Editing an antibody Fv against the NLRP6 pyrin domain

The starting design was an antibody Fv set against a mostly helical face of the pyrin domain of human NLRP6 (NACHT, LRR and PYD domains-containing protein 6). All structures here were modelled, and all binding effects were predicted from them rather than measured.

Target: MDQPEAPCSSTGPRLAVARELLLAALEELSQEQLKRFRHKLRDVGPDGRSIPWGRLERADAVDLAEQLAQFYGPEPALEVARKTLKRADARDVAAQLQERRLQ

Starting design: VH: EVQLVQSGAEVKKPGASVKVSCKASGYTETYGFIHWVRQAPGQGLEWIGYISLVLGFTTYRRKFQGRVTMTADTSTSTVYMELSSLRSEDTAVYYCARKGYGVTGQVFAYWGQGTLVTVSS VL: DVQVTQSPSSLSASVGDRVTITCRSSQSSTSSGSNSDVSWYLHKPGKAPQLLIYETKYRASGVPDRFSGSGSGTDFTLTISSLQPEDFATYYCQQKVSFQRTFGQGTKVEIK

Predicted starting complex, target first:
């Protein structure tokens, strides 16, 4: 009798929630803030990886939310986004994202 | 095609509450921020707040905090705006609105048809 | 709260005229690295408002190039370079600061 392996089997619903939280935050950004956000995402992520610039350069908020969630996974994506929002001079959006993710 | 369809006109007495619905129809978006804006007779537009259709989190204009509650029903793609402790100055046409494709900053490219709420003794 | 004042409150103009509407905001009480940002809407009685300009200067899809926006700081301008018959309406600016949105009181553009 086997049980499902927990991390992989439970990622889907959390991935969808993370994508929606990311989208909500990124859609508050102006075009200039979104451009700075894309630029600042080129910095190294928590595991030493970064999203290739080719996937970021023309990404809108929907694309970025999807890319972040899939590339980093649910919780690391939210943390990368929060830190990147601060660096893109969108500290109010970063704070709102943090408040919403704790709910 | 995306459409926002609102509930019909309401007549209320002072002190009552009103609940206006806004159904998002169409099949293109998985996201849904619905904003509410009103216009009193002879007055300009006034933003009330927004709700996430999918996750249900809200941001209200400070003036309305404590009197407005927004809720969402994802199964029907419908949001509701309830305004309590109504006064005569709450008489207005209430619109729901949302962003359009290709714009940023949560500006209002799509609008519902409006719902007249009349508050009178 | 942020206060937003439009100027003029109304104007009369003829088809072909250049029309300029200004939008002035009070200083924001909150900032997180965001500049003041302004959008412009057109509103006709019995119809829903129509987005014209977002983020100070970008035209929304389908908006003719006779509409332009500019400004910075607390002063913002909508210009209609050559007024057309369909442009007689009330125009609203909207300022967003963080998550709060405030409309100006409106500018009614009437046919002369």
């Amino acid at each position: 009798m086997d049980q499902p392996e927990a991390p992989c089997s439970s990622t889907g619903p959390r991935l969808a929630v993370a994508r929606e939280l990311l989208l909500a935050a990124l859609e508050e950004l102006s075009q200039e803030q979104l451009k700075r956000f894309r630029h600042k995402l080129r910095d190294v992520g928590p595991d030493g990886r970064s999203i290739p610039w080719g996937r970021l350069e023309r990404a809108d908020a929907v694309d970025l939310a999807e890319q972040l969630a899939q590339f980093y996974g649910p919780e690391p994506a939210l943390e990368v986004a929060r830190k990147t929002l601060k660096r893109a001079d969108a500290r109010d959006v970063a704070a709102q994202l943090q408040e919403r993710r704790l709910q | 095609e995306v459409q926002l369809v609102q509930s019909g006109a309401e007549v209320k007495k002072p002190g009552a509450s009103v609940k206006v619905s806004c159904k998002a129809s169409g099949y293109t978006e998985t996201y849904g921020f619905i904003h509410w804006v009103r216009q009193a007779p002879g007055q300009g537009l006034e933003w009330i707040g927004y709700i996430s259709l999918v996750l249900g989190f809200t941001t209200y204009r400070r003036k309305f905090q404590g009197r407005v509650t927004m809720t969402a029903d994802t199964s029907t793609s419908t949001v509701y705006m309830e305004l309590s402790s109504l006064r005569s100055e709450d008489t207005a046409v209430y619109y729901c609105a949302r962003k359009g494709y290709g714009v940023t900053g949560q500006v209002f490219a799509y609008w519902g048809q409006g719902t007249l709420v009349t508050v009178s003794s | 709260d942020v206060q937003v004042t439009q100027s003029p409150s109304s104007l009369s103009a003829s088809v072909g005229d250049r029309v300029t509407i200004t939008c002035r905001s009070s200083q924001s009480s909150t900032s997180s690295g965001s500049n003041s940002d302004v959008s412009w809407y057109l509103h006709k009685p019995g119809k829903a408002p129509q987005l014209l300009i977002y983020e100070t200067k970008y035209r929304a899809s389908g908006v003719p190039d006779r509409f332009s926006g500019s400004g910075s700081g607390t002063d913002f301008t909508l210009t209609i370079s050559s007024l057309q018959p369909e442009d007689f309406a009330t125009y609203y600016c909207q300022q967003k600061v963080s998550f709060q949105r405030t409309f100006g009181q409106g500018t009614k553009v009437e046919i002369k």

HC and LC mark the binder's heavy and light chains, each numbered sequentially. HC Tyr31, Phe33, Val54, Leu55 and Phe57 covered the target helix bearing Glu20, Leu21, Leu23 and Ala24. HC Lys99 formed a salt bridge with target Glu27, while LC Lys96 and Arg101 paired with target Glu28. LC Phe99 lay against target Glu28, Asp92, Val93 and Gln96.

The first candidate combined HC Y31D with LC G33Q and was predicted to reduce affinity. HC Asp31 touched target Leu23, as the tyrosine had. LC Gln33, replacing a glycine that only grazed the target, hydrogen-bonded to the backbone of target Arg91 and Asp92. A carboxylate is a poor partner for leucine, which may have outweighed those bonds, but the pair could not assign blame.

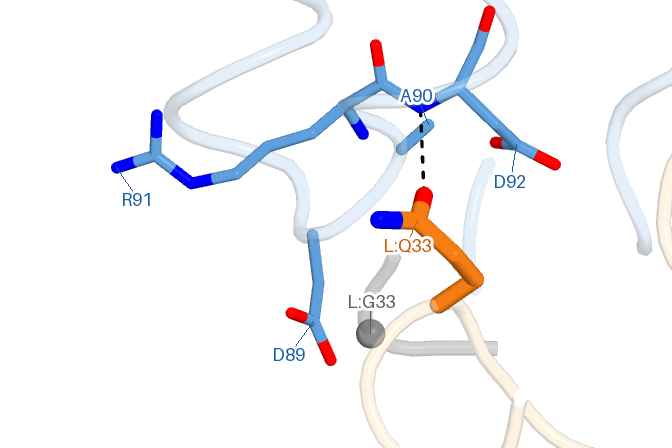
LC G33Q near target Asp89, Arg91 and Asp92, with the old residue in gray, the new in orange and the target's in blue. The close-ups each come from a single predicted structure, whose polar contacts are dashed; the text counts only contacts that most of the models share.

Carrying LC F99K, the binder was greatly impaired in predicted binding relative to the current lead, still the starting design. The model could not place it reliably, so the lysine's contacts were unknown. Presumably a flexible, charged chain could not replace the ring's broad packing around target Val93.

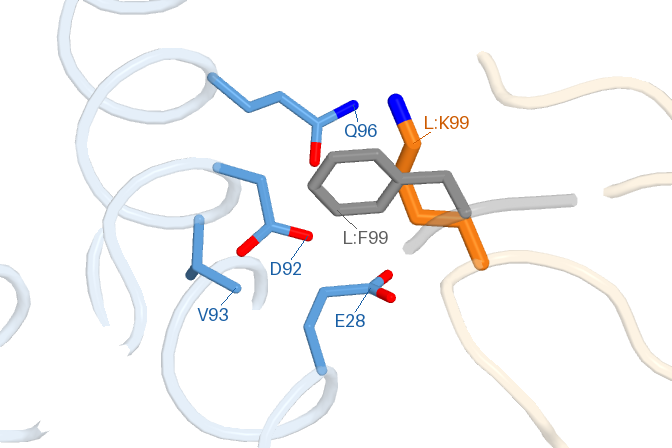
LC F99K with target Glu28, Asp92, Val93 and Gln96.

For computed binding, HC Q106S with LC G33Q was inconsequential. HC Gln106 had rested on target Glu28, whereas serine found no lasting partner. LC Gln33 now hydrogen-bonded to target Arg36 and touched Asp89, but the binder shifted and HC Lys99 lost its salt bridge to target Glu27. Gains and losses may have cancelled, and neither edit was kept.

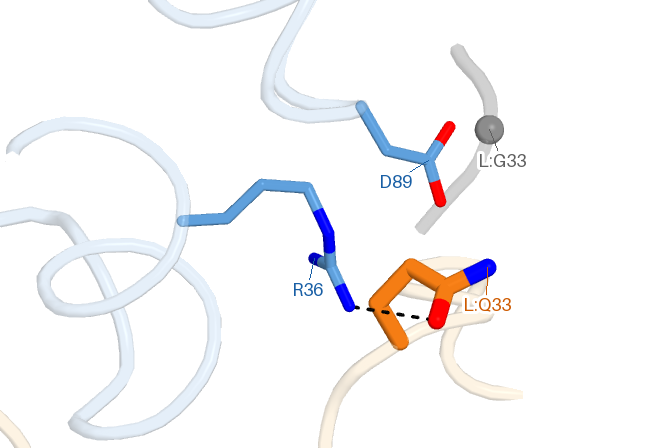
LC G33Q with target Arg36 and Asp89, the old binder overlaid on the new pose.

Together, HC Y50S and LC K96H sharply reduced predicted affinity. HC Tyr50 had hydrogen-bonded to target Glu28 and Arg100, and LC Lys96 had held both the backbone and the charge of that glutamate. No dependable pose emerged. Serine is short and histidine mostly neutral, so either could have loosened the hold on target Glu28.

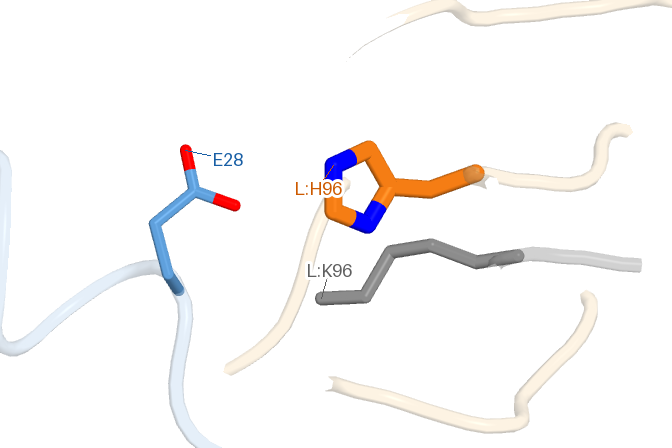
LC K96H with target Glu28.

With HC F33I and HC F57L, the binder was greatly improved in predicted binding. HC Ile33 kept the phenylalanine's contact with target Ala24 and added Glu27, while HC Leu57 retained target Leu21 and Arg100. The pose moved, bringing HC Tyr31 onto target Arg19 and HC Ser52 into a hydrogen bond with target Glu20, although LC Ser98 lost its bond to target Asp92. Smaller hydrophobic side chains may have let the loops settle better against the helix. The pair went forward as the current lead.

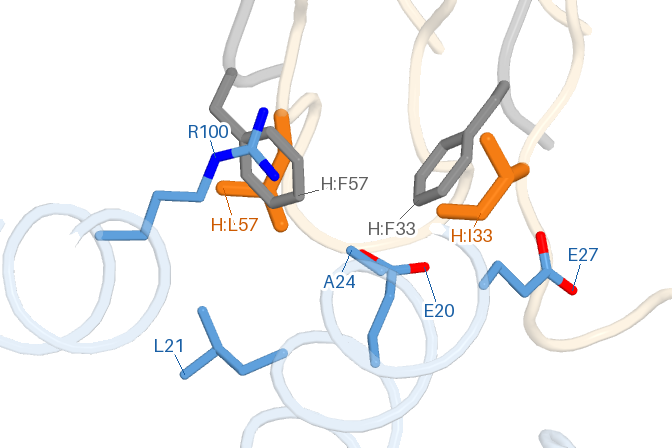
HC F33I and F57L with target Glu20, Leu21, Ala24, Glu27 and Arg100.

HC V54L was beneficial for modelled binding and was kept. Valine had leaned on target Glu20. Leucine preserved the backbone hydrogen bond to that residue and packed against target Ala16, so its extra reach probably gave it a more suitable nonpolar partner.

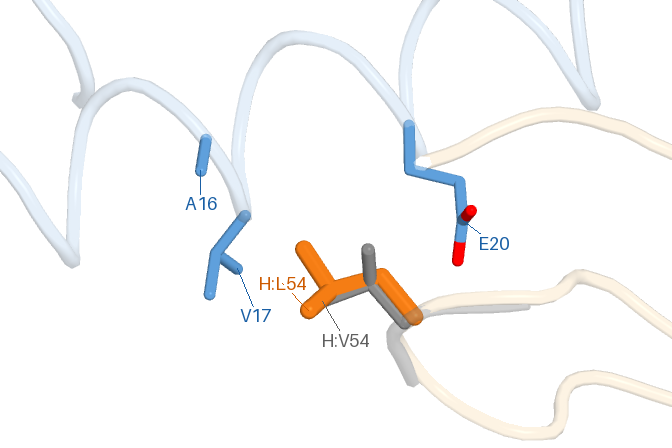
HC V54L with target Ala16, Val17 and Glu20.

The HC L54F edit was neutral with respect to predicted affinity. The ring kept leucine's contacts and added target Val17, with some rearrangement elsewhere around target Glu27. Reaching Ala16 was apparently enough, and leucine stayed.

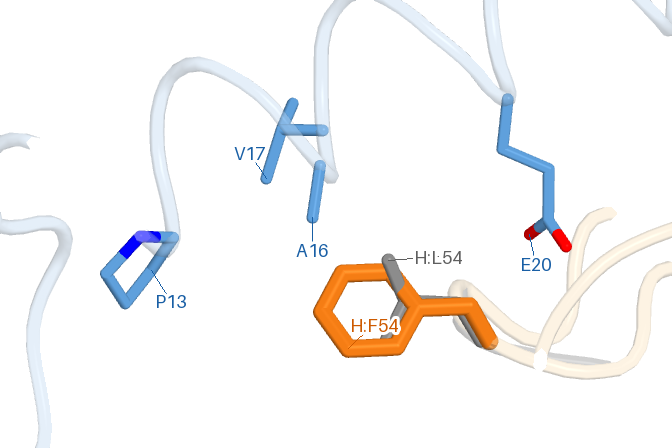
HC L54F with target Pro13, Ala16, Val17 and Glu20.

Carrying LC F99H, the binder was expected to bind less well than the current lead. Histidine touched the same target residues as phenylalanine and added hydrogen bonds to Glu28, Gln96 and the Asp92 backbone. Burying a polar group means stripping away its water, and the new bonds may not have repaid that cost.

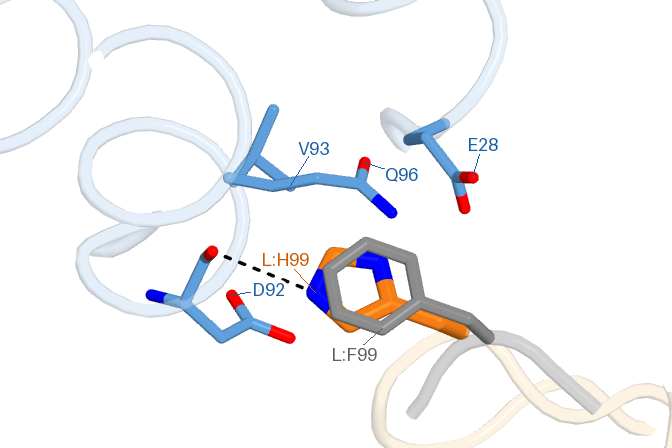
LC F99H with target Glu28, Asp92, Val93 and Gln96.

For predicted binding, HC Y50Q with HC S52K was very harmful. HC Gln50 hydrogen-bonded to target Glu28, where tyrosine had bonded to Arg100. HC Lys52 gave up serine's bond to target Glu20 for a salt bridge with Glu28 and contact with Ala24, which put its charge near target Arg100. The pose shifted too. Repulsion and the lost bonds plausibly outweighed the new salt bridge, though neither edit was tested alone.

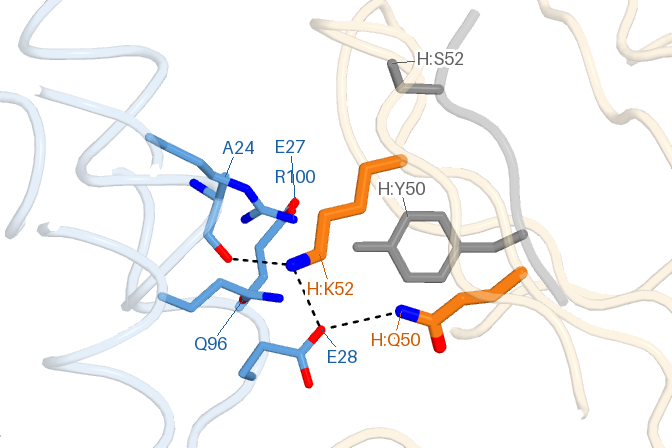
HC Y50Q and S52K with target Ala24, Glu28 and Arg100, the old binder overlaid on the new pose.

The LC F99T edit lowered computed affinity. Threonine only brushed target Gln96, giving up phenylalanine's packing on Glu28, Asp92 and Val93. Taken with lysine and histidine, this suggested that the site needed both bulk and hydrophobicity.

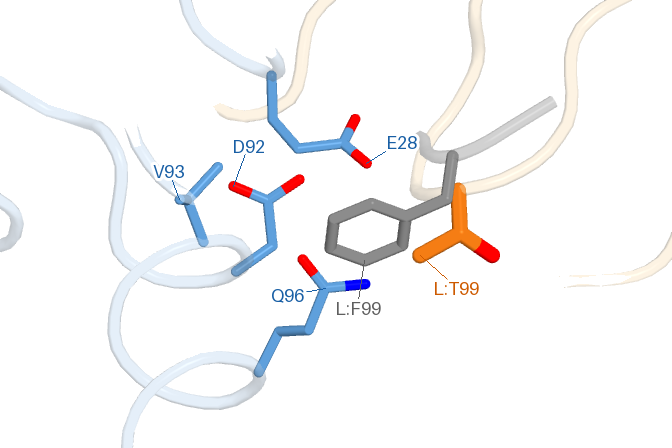
LC F99T with target Glu28, Asp92, Val93 and Gln96.

With LC G33N, the binder was slightly improved in predicted binding. Glycine had hardly reached target Asp89, whereas asparagine rested against target Asp92. That modest extra packing could explain the small gain, and the edit joined the current lead.

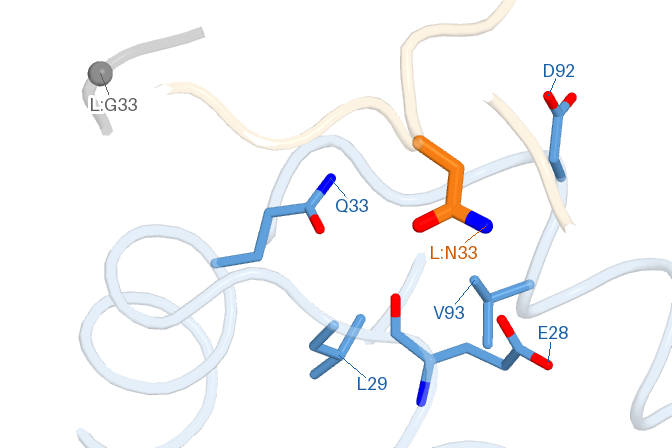
LC G33N with target Gln33, Asp92 and Val93, the old binder overlaid on the new pose.

HC L57F with LC N33Q made little difference to modelled binding and was not kept. The restored HC Phe57 added target Ala24 to Leu21 and Arg100, and LC Gln33 traded packing on target Asp92 for hydrogen bonds to it and to target Gln33. Meanwhile HC Tyr31 slipped off target Glu20 and Leu23. The result hinted that HC Ile33 mattered more than Leu57 in the earlier gain, but the accompanying LC edit left this uncertain.

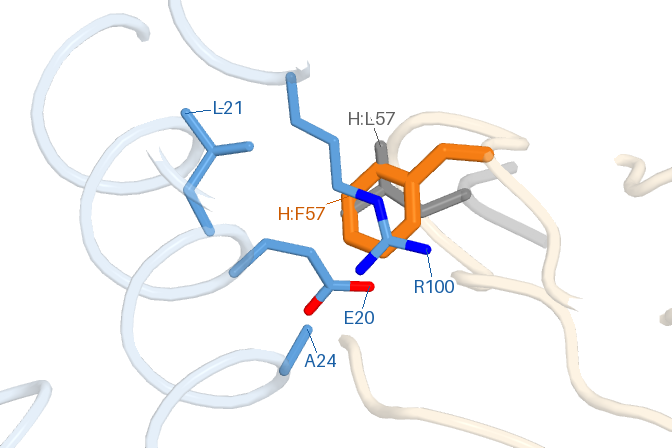
HC L57F with target Glu20, Leu21, Ala24 and Arg100.

The HC S52T edit reduced predicted affinity. Threonine touched and hydrogen-bonded to target Glu20 just as serine had, so its own contacts did not explain the drop. Nearby, HC Leu55 lost its packing on target Glu20 and HC Leu57 lost target Leu21, perhaps because the added methyl crowded the loop.

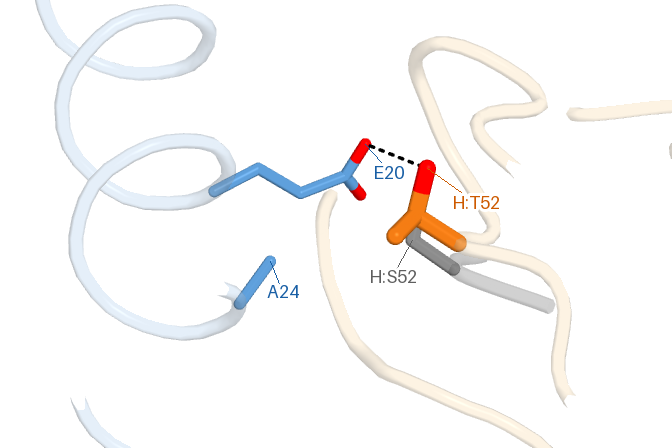
HC S52T with target Glu20 and Ala24.

Carrying HC Y31D as its only new edit, the binder was impaired in predicted binding. Tyrosine had covered target Arg19, Glu20 and Leu23, while aspartate held no stable contact, and HC Gly32 lost its backbone bond to target Glu20. Lost packing and an acid near that glutamate were likely causes, and this edit may also have hurt the first candidate.

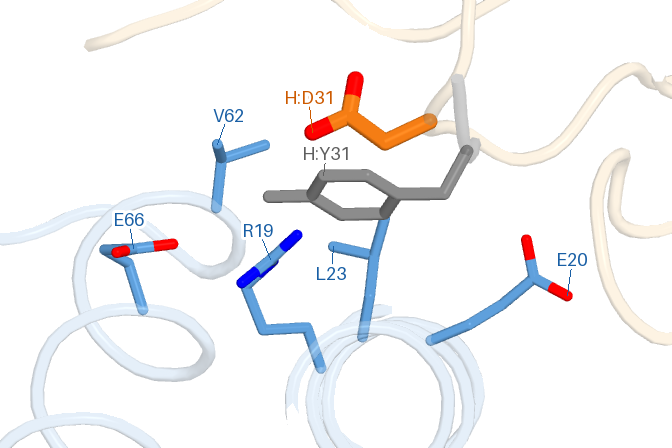
HC Y31D with target Arg19, Glu20, Leu23, Val62 and Glu66.

The best design overall carried HC F33I, V54L and F57L plus LC G33N. Its interface was modelled with confidence, and it was predicted to bind far better than the start.

Final design: VH: EVQLVQSGAEVKKPGASVKVSCKASGYTETYGIIHWVRQAPGQGLEWIGYISLLLGLTTYRRKFQGRVTMTADTSTSTVYMELSSLRSEDTAVYYCARKGYGVTGQVFAYWGQGTLVTVSS VL: DVQVTQSPSSLSASVGDRVTITCRSSQSSTSSNSNSDVSWYLHKPGKAPQLLIYETKYRASGVPDRFSGSGSGTDFTLTISSLQPEDFATYYCQQKVSFQRTFGQGTKVEIK

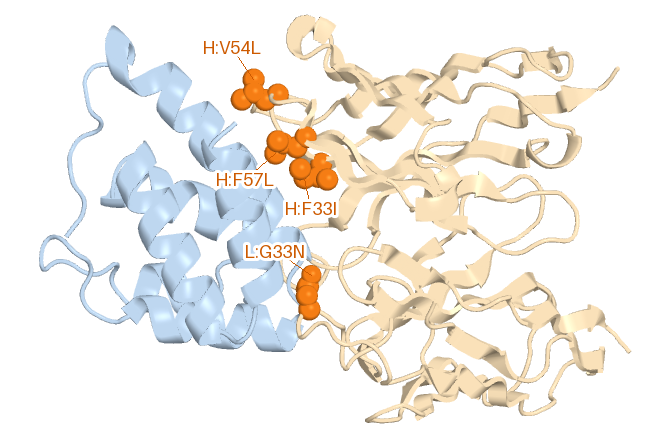
The final complex, with the target pale blue, the binder pale orange and the side chains changed from the start as orange spheres.

The predictions favored hydrophobic cover along the target helix from Ala16 to Ala24: tyrosine at HC 31, isoleucine at HC 33 paired with leucine at HC 57, and leucine or phenylalanine at HC 54. They favored a small serine at HC 52, where it joined nearby backbone groups in holding target Glu20. The best design also retained HC Tyr50 against target Arg100, and LC Lys96 and Arg101 against target Glu28. LC 99 did best with phenylalanine's large nonpolar ring, and asparagine at LC 33 helped a little. The things to avoid were an acid at HC 31, polar or charged residues at LC 99, extra bulk at HC 52, and the paired replacements of HC Tyr50 with LC Lys96 or HC Ser52, even where an edit offered new hydrogen bonds or a salt bridge.